The target was DNA ligase (ATP) from Mycolicibacterium.

Target sequence: MRATTEAVIVGAFAGHRGEVGTLVLAAHDEAGQLVLLGQVGTGFSGAERRRLATLLAGTEVSAPPVAVGASMSGVQWFKPRYVGEVAYREYHAGKGLRHASWKGLRSEPASGVCLPRDAGAAPG

Starting minibinder sequence: DLARFLRETRAEIRRSAGDPAALQRVIARRLDEIARAARAETDAHIRTFLREMAEDGGEALEDVKRDPSKLARMARVLEHDLTMLLDELAWPNS

The two are predicted to dock like this:
Amino acid sequence: MRATTEAVIVGAFAGHRGEVGTLVLAAHDEAGQLVLLGQVGTGFSGAERRRLATLLAGTEVSAPPVAVGASMSGVQWFKPRYVGEVAYREYHAGKGLRHASWKGLRSEPASGVCLPRDAGAAPG
Amino acid sequence: DLARFLRETRAEIRRSAGDPAALQRVIARRLDEIARAARAETDAHIRTFLREMAEDGGEALEDVKRDPSKLARMARVLEHDLTMLLDELAWPNS
Repeated sequence: MRATTEAVIVGAFAGHRGEVGTLVLAAHDEAGQLVLLGQVGTGFSGAERRRLATLLAGTEVSAPPVAVGASMSGVQWFKPRYVGEVAYREYHAGKGLRHASWKGLRSEPASGVCLPRDAGAAPG
Repeated sequence: DLARFLRETRAEIRRSAGDPAALQRVIARRLDEIARAARAETDAHIRTFLREMAEDGGEALEDVKRDPSKLARMARVLEHDLTMLLDELAWPNS
């Protein structure tokens, strides 16, 4: 059984037709800081990718709303307003979500979205 | 294996970037191979990733036939998807 978590949309890579390709996701840590959670690139219909692009277009920002590493080139960043749900196998801090799959937009407030359990703290 | 196939696919796309006709032919062939890999894949998540990559890529290829200027974007998106899947395959087994 795969776990699910709520996640704040903070960025996206463009898809083939200018729609959303891959979403960049965030959640709040125990200190209340918005931090990277992972990415999700599958589980969308084409219509959903286009709808997300339209929705997110009004929230674009030039600077990432989370601390990012040097390798996050090519991402369009967004205000941390919209929340979705993703299924995943495990979460590892510093690496992200394993096998993430998009499950849809949710109406939960972004401020209440917290990181899931960090499976990567245990030795592998 | 799948990881080798994906790395070879990404490398061939990169090598072909300077020749649009060759790039388009390479992408068309590799998308067919990705679709076949999806049908053979037993892991449900990996199968879904491969299937969506092949389906979305196939639609984009039709767009390129009508508008060749879209080829560069199609190649960039496919390369990104290949990189994501390779990263997922690099996770330790659990």

All structures and binding effects described here were computed, and none was measured.

## Mutant 1: H45Y, E59Q

In the starting binder, H45 rested against target H99, and E59 formed a salt bridge with target R17. With H45Y and E59Q, the mutant came out ahead in the prediction and became the working design. Y45 reached both T42 and H99 of the target, binder E88 gained a hydrogen bond to the H99 backbone, and Q59 only grazed R17. The larger ring's reach may have outweighed the lost salt bridge.

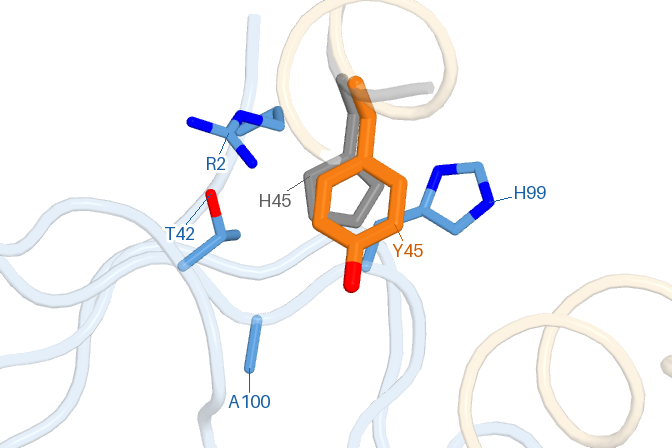
H45Y beside target T42 and H99, with the old side chain gray, the new one orange and target residues blue. Each close-up shows one of several predicted models, with close polar atoms joined by dashes; the discussion ignores those that don't recur across predictions.

## Mutant 2: Y45N, Q59E, W91Y

Y45N removed that ring, Q59E restored the glutamate, and W91Y replaced a tryptophan lying across target E90, H92 and K95 through R98. The prediction put this mutant far behind. N45 hydrogen-bonded to target H99 but lost T42, Y91 retained only K95 and R98, and E59 did not recover its salt bridge. Reduced aromatic coverage was a likely cause.

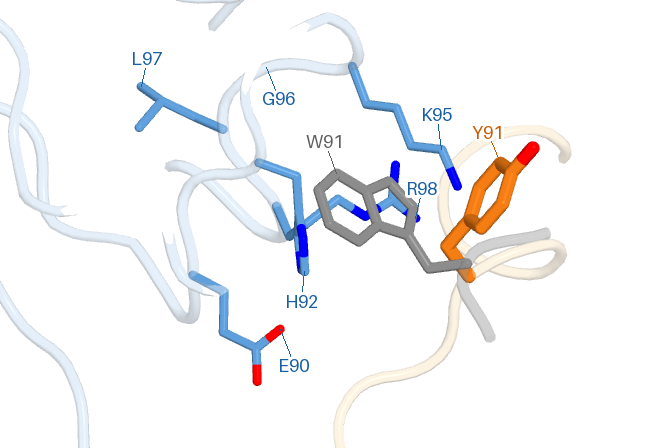
W91Y with target E90, H92 and K95 through R98.

## Mutant 3: A60L, E88Q

A60L enlarged an alanine touching target H16, while E88Q neutralized the glutamate bonded to the target's H99 backbone. The pair came out behind in the prediction. L60 still met H16, and Q88 bonded to the backbone of target L97 as well as H99, so these contacts offered no clear explanation.

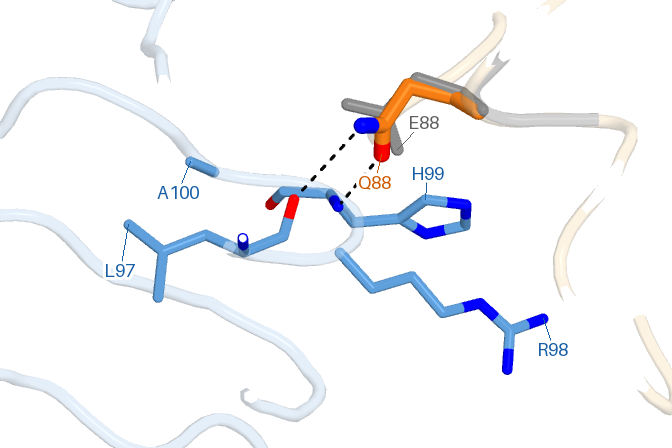
E88Q near target L97 through A100.

## Mutant 4: D81M, W91M

Methionine replaced both binder D81, which grazed target T22, and the broadly packed W91. In the prediction, the mutant finished about level with the working design. M81 settled against T22, and M91 held target K95 through R98 but lost E90 and H92. New hydrogen bonds elsewhere, including binder H80 to target Q39, may have helped compensate.

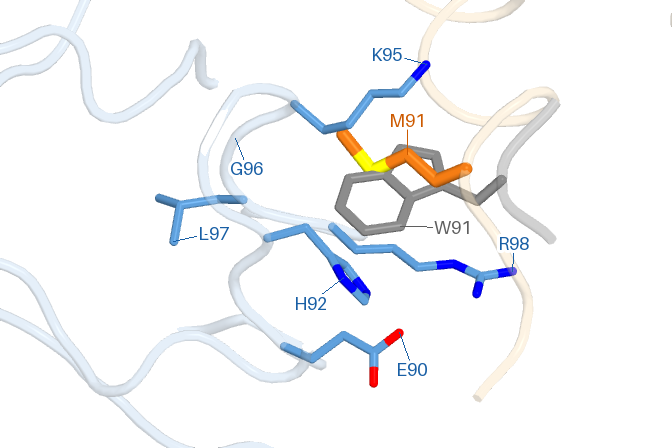
W91M beside target E90, H92 and K95 through R98.

## Mutant 5: M84N, W91Q, P92E

M84N removed a methionine covering target T22 and Q39 through G41, W91Q removed the tryptophan, and P92E replaced a proline just touching target R98. The predicted standing hardly moved. N84 made little contact and Q91 engaged only R98, but binder E92 formed salt bridges with target R89 and R98. Charge pairing plausibly offset the lost packing.

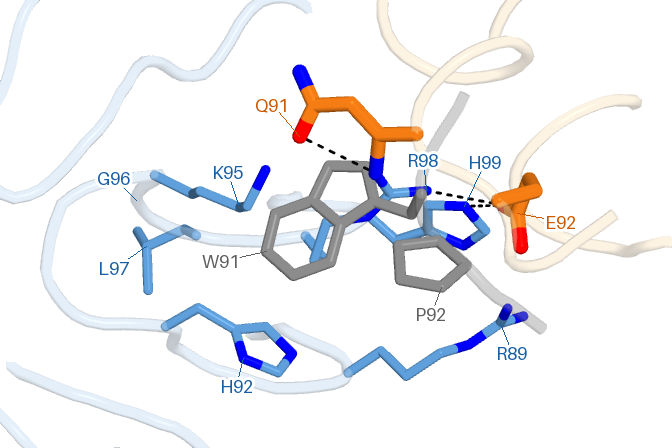
W91Q and P92E near target R89, R98 and H99.

## Mutant 6: T48V, R73K, E88L

T48V altered a residue at the edge of target T42, while R73K and E88L replaced side chains bonded to the target backbone at H16 and H99, respectively. This combination fell behind in the prediction. None of the new side chains made more than glancing contact, suggesting that the lost hydrogen bonds contributed.

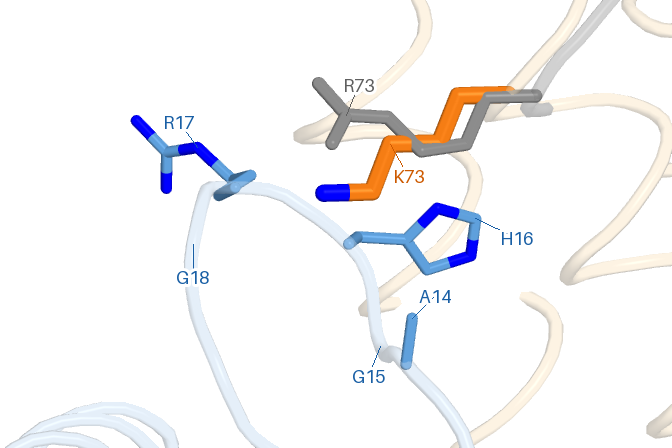
R73K alongside target A14 through G18.

## Mutant 7: F49W, D63K, E88N

Before the swaps F49W, D63K and E88N, binder F49 had no steady partner, D63 paired with target R17, and E88 bonded to target H99. The mutant came out behind in the prediction. W49 reached target T42, but K63 and N88 nearly lost contact. Giving up acids, and placing lysine near arginine, probably suited this basic surface poorly.

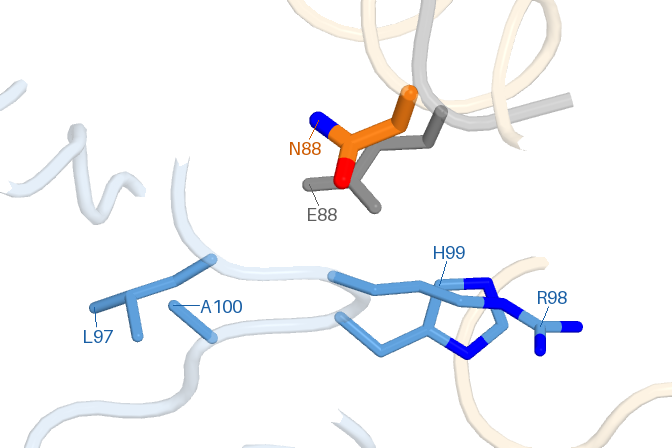
E88N near target L97 through A100.

## Mutant 8: Y45I, E52A, R73G

Y45I replaced the ring on target T42 and H99, E52A removed a hydrogen bond to T42, and R73G deleted the side chain holding target H16. The result was far behind in the prediction. The binder could not be placed reliably on the target, perhaps because several anchoring points had gone at once.

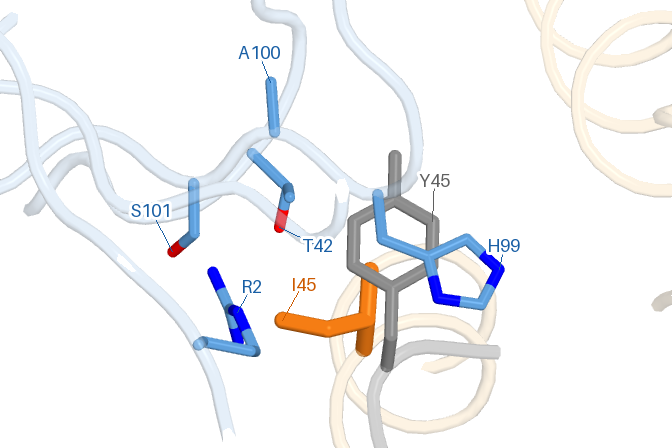
The Y45I site with target T42 and H99.

## Mutant 9: A11D, E88D

A11D changed a position with no steady target contact, and E88D shortened the acid bonded to the target's H99 backbone. Mutant and working design came out roughly even in the prediction. D11 remained unengaged, while D88 hydrogen-bonded to H99, suggesting that a shorter acid could serve here.

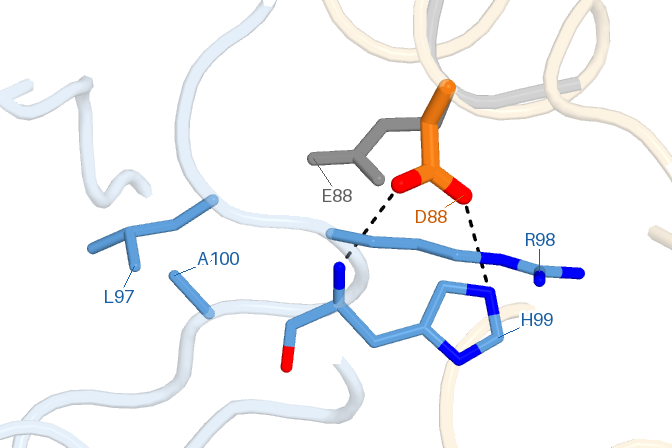
E88D near target L97 through A100.

## Mutant 10: G57A, L78R, P92V

G57A and L78R changed residues that skimmed target H16, and P92V one that skimmed target R98. Together they left the mutant far behind in the prediction. R78 hydrogen-bonded to H16, A57 and V92 had no steady partners, and binder V77 lost its packing against target G15. Added bulk or charge may have disturbed the binder's helices, although the contacts did not establish this.

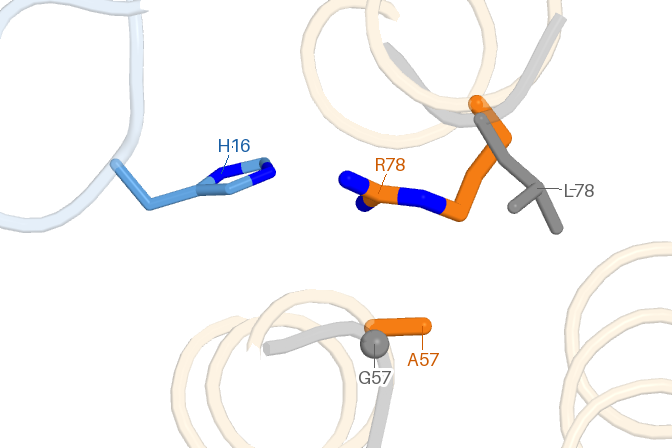
L78R and G57A around target H16.

## Mutant 11: D43I, R73N

D43I replaced a loop aspartate lightly touching target H99, and R73N shortened the arginine on target H16. In the prediction, this mutant ended far behind. I43 made no steady contact, while N73 bonded to the backbone of target G15 instead. The arginine's reach or the aspartate's role in the loop might have mattered, but the contacts did not explain so large a decline.

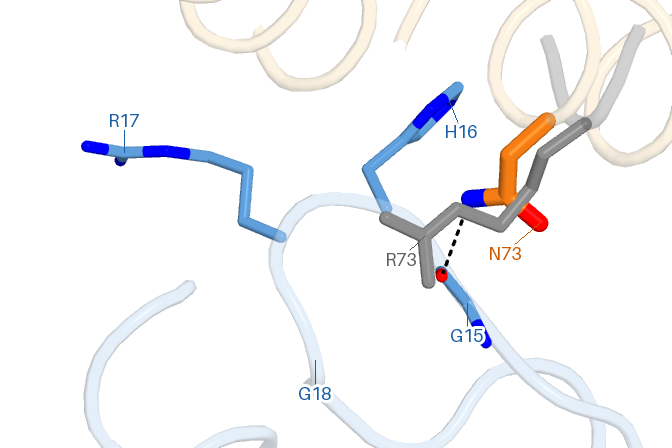
R73N alongside target G15 through G18.

## Mutant 12: M84F

The lone swap M84F replaced the methionine spanning target T22 and Q39 through G41. It came out ahead in the prediction and joined H45Y and E59Q in the working design. F84 touched only T22 and Q39, but binder F49 now lay against target G41 and T42, and Q59 hydrogen-bonded to target R17. The rigid ring may have seated the neighboring helix better.

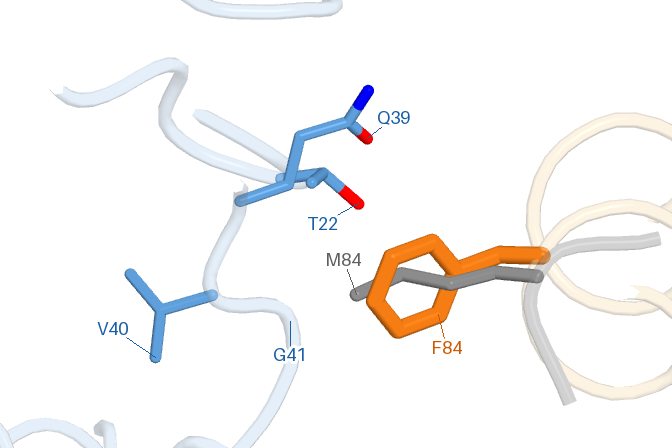
M84F with target T22 and Q39 through G41.

## Mutant 13: Y45Q

Y45Q exchanged the tyrosine on target T42 and H99 for a flexible amide. This alone put the mutant far behind in the prediction. Q45 touched target R2 and bonded to the H99 backbone, yet it lost packing against T42, as did binder F49 and E52. The ring apparently supported a fit that a hydrogen bond could not replace.

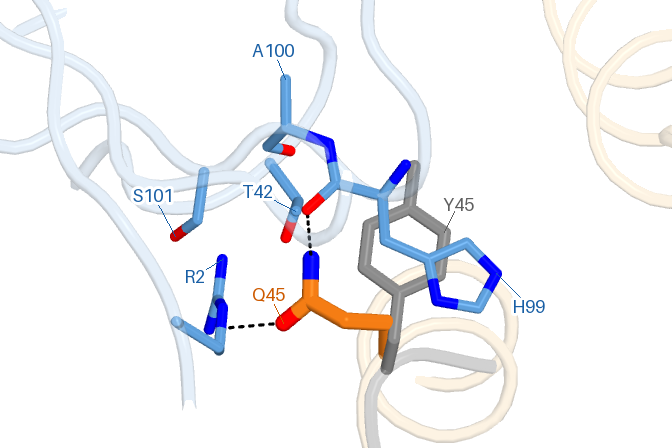
Y45Q beside target R2, T42 and H99.

## Mutant 14: F49H, W91E

F49H changed the ring over target G41 and T42, and W91E replaced the tryptophan covering target H92 and K95 through R98. The prediction placed the pair behind the working design. Binder H49 kept the same partners, whereas E91 made only a salt bridge with R98. That bridge may not have repaid the lost packing, though histidine's polarity could also have contributed.

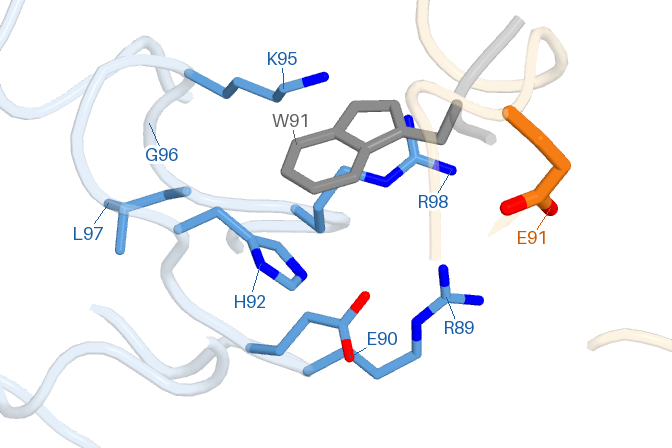
W91E with target H92 and K95 through R98.

## Mutant 15: D56E, E88D, P92D

D56E lengthened an acid that scarcely reached target H16 and R49, E88D shortened the one at target H99, and P92D replaced the proline beside target R98. The mutant came out ahead in the prediction, and all three swaps were kept. Binder E56 and D92 formed salt bridges with R49 and R98, respectively, while D88 hydrogen-bonded to H99. The new charge pairs were the likeliest reason, though neither was tested alone.

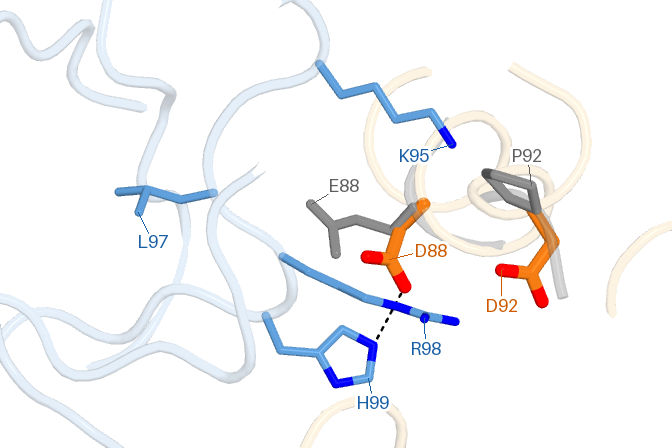
E88D and P92D near target R98 and H99.

## Mutant 16: F84L, S94G

F84L removed the ring on target T22 and Q39, and S94G replaced the terminal serine, which made a backbone hydrogen bond to target K95. This mutant finished behind in the prediction. L84 kept only Q39, G94 hardly met K95, and binder Q59 and R73 lost their hydrogen bonds to the target. Reduced packing and a looser tail were both plausible causes.

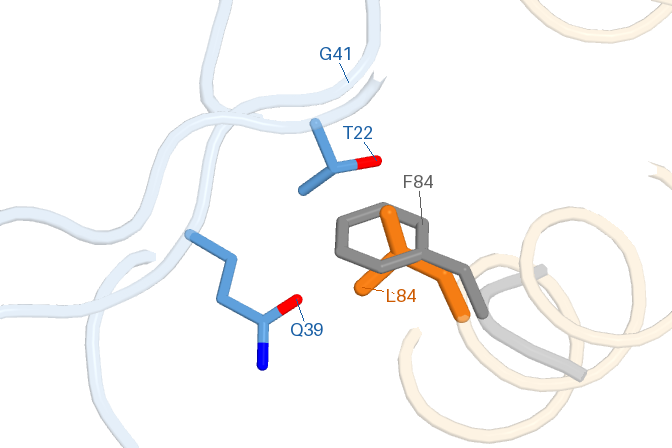
F84L with target T22, Q39 and G41.

## What the predictions favored

The best design was mutant 15, which carried H45Y, D56E, E59Q, M84F, E88D and P92D and came out far ahead of the start in the prediction.

Final sequence: DLARFLRETRAEIRRSAGDPAALQRVIARRLDEIARAARAETDAYIRTFLREMAEEGGQALEDVKRDPSKLARMARVLEHDLTFLLDDLAWDNS

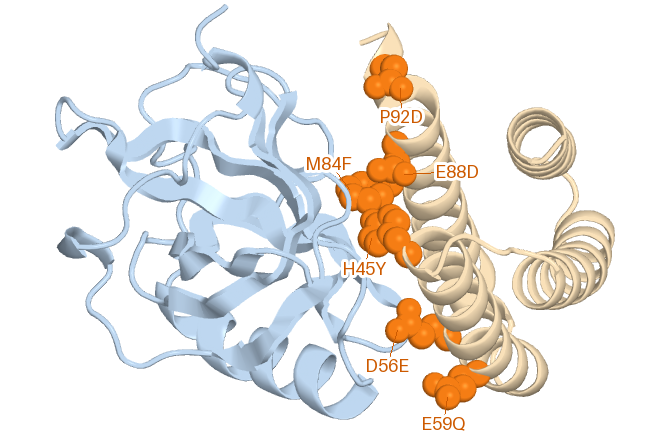
The final complex, with the target pale blue, the binder pale orange and side chains differing from the start as orange spheres.

The predictions favored aromatic packing combined with acids facing the target's arginines, mainly along the binder's third and fourth helices. Single swaps gave the clearest support for tyrosine at binder position 45, against target T42 and H99, and phenylalanine at 84, against target T22 and Q39. Tryptophan gave the broadest packing at binder position 91, although methionine and glutamine were tolerated alongside other swaps.

Evidence for the acids came from combined swaps. The favored pattern placed them at binder positions 56, 63 and 92, opposite target R49, R17 and R98, with either glutamate or aspartate at 88 beside target H99. Binder E52 bonded to target T42, R73 and V77 held the target's G15–H16 stretch, and H80 met target F13 and T22.

The predictions argued against small or flexible polar replacements for binder Y45. Every mutant that replaced binder R73 or removed the acid at 63 or 88 also fell behind, although other swaps always accompanied those changes.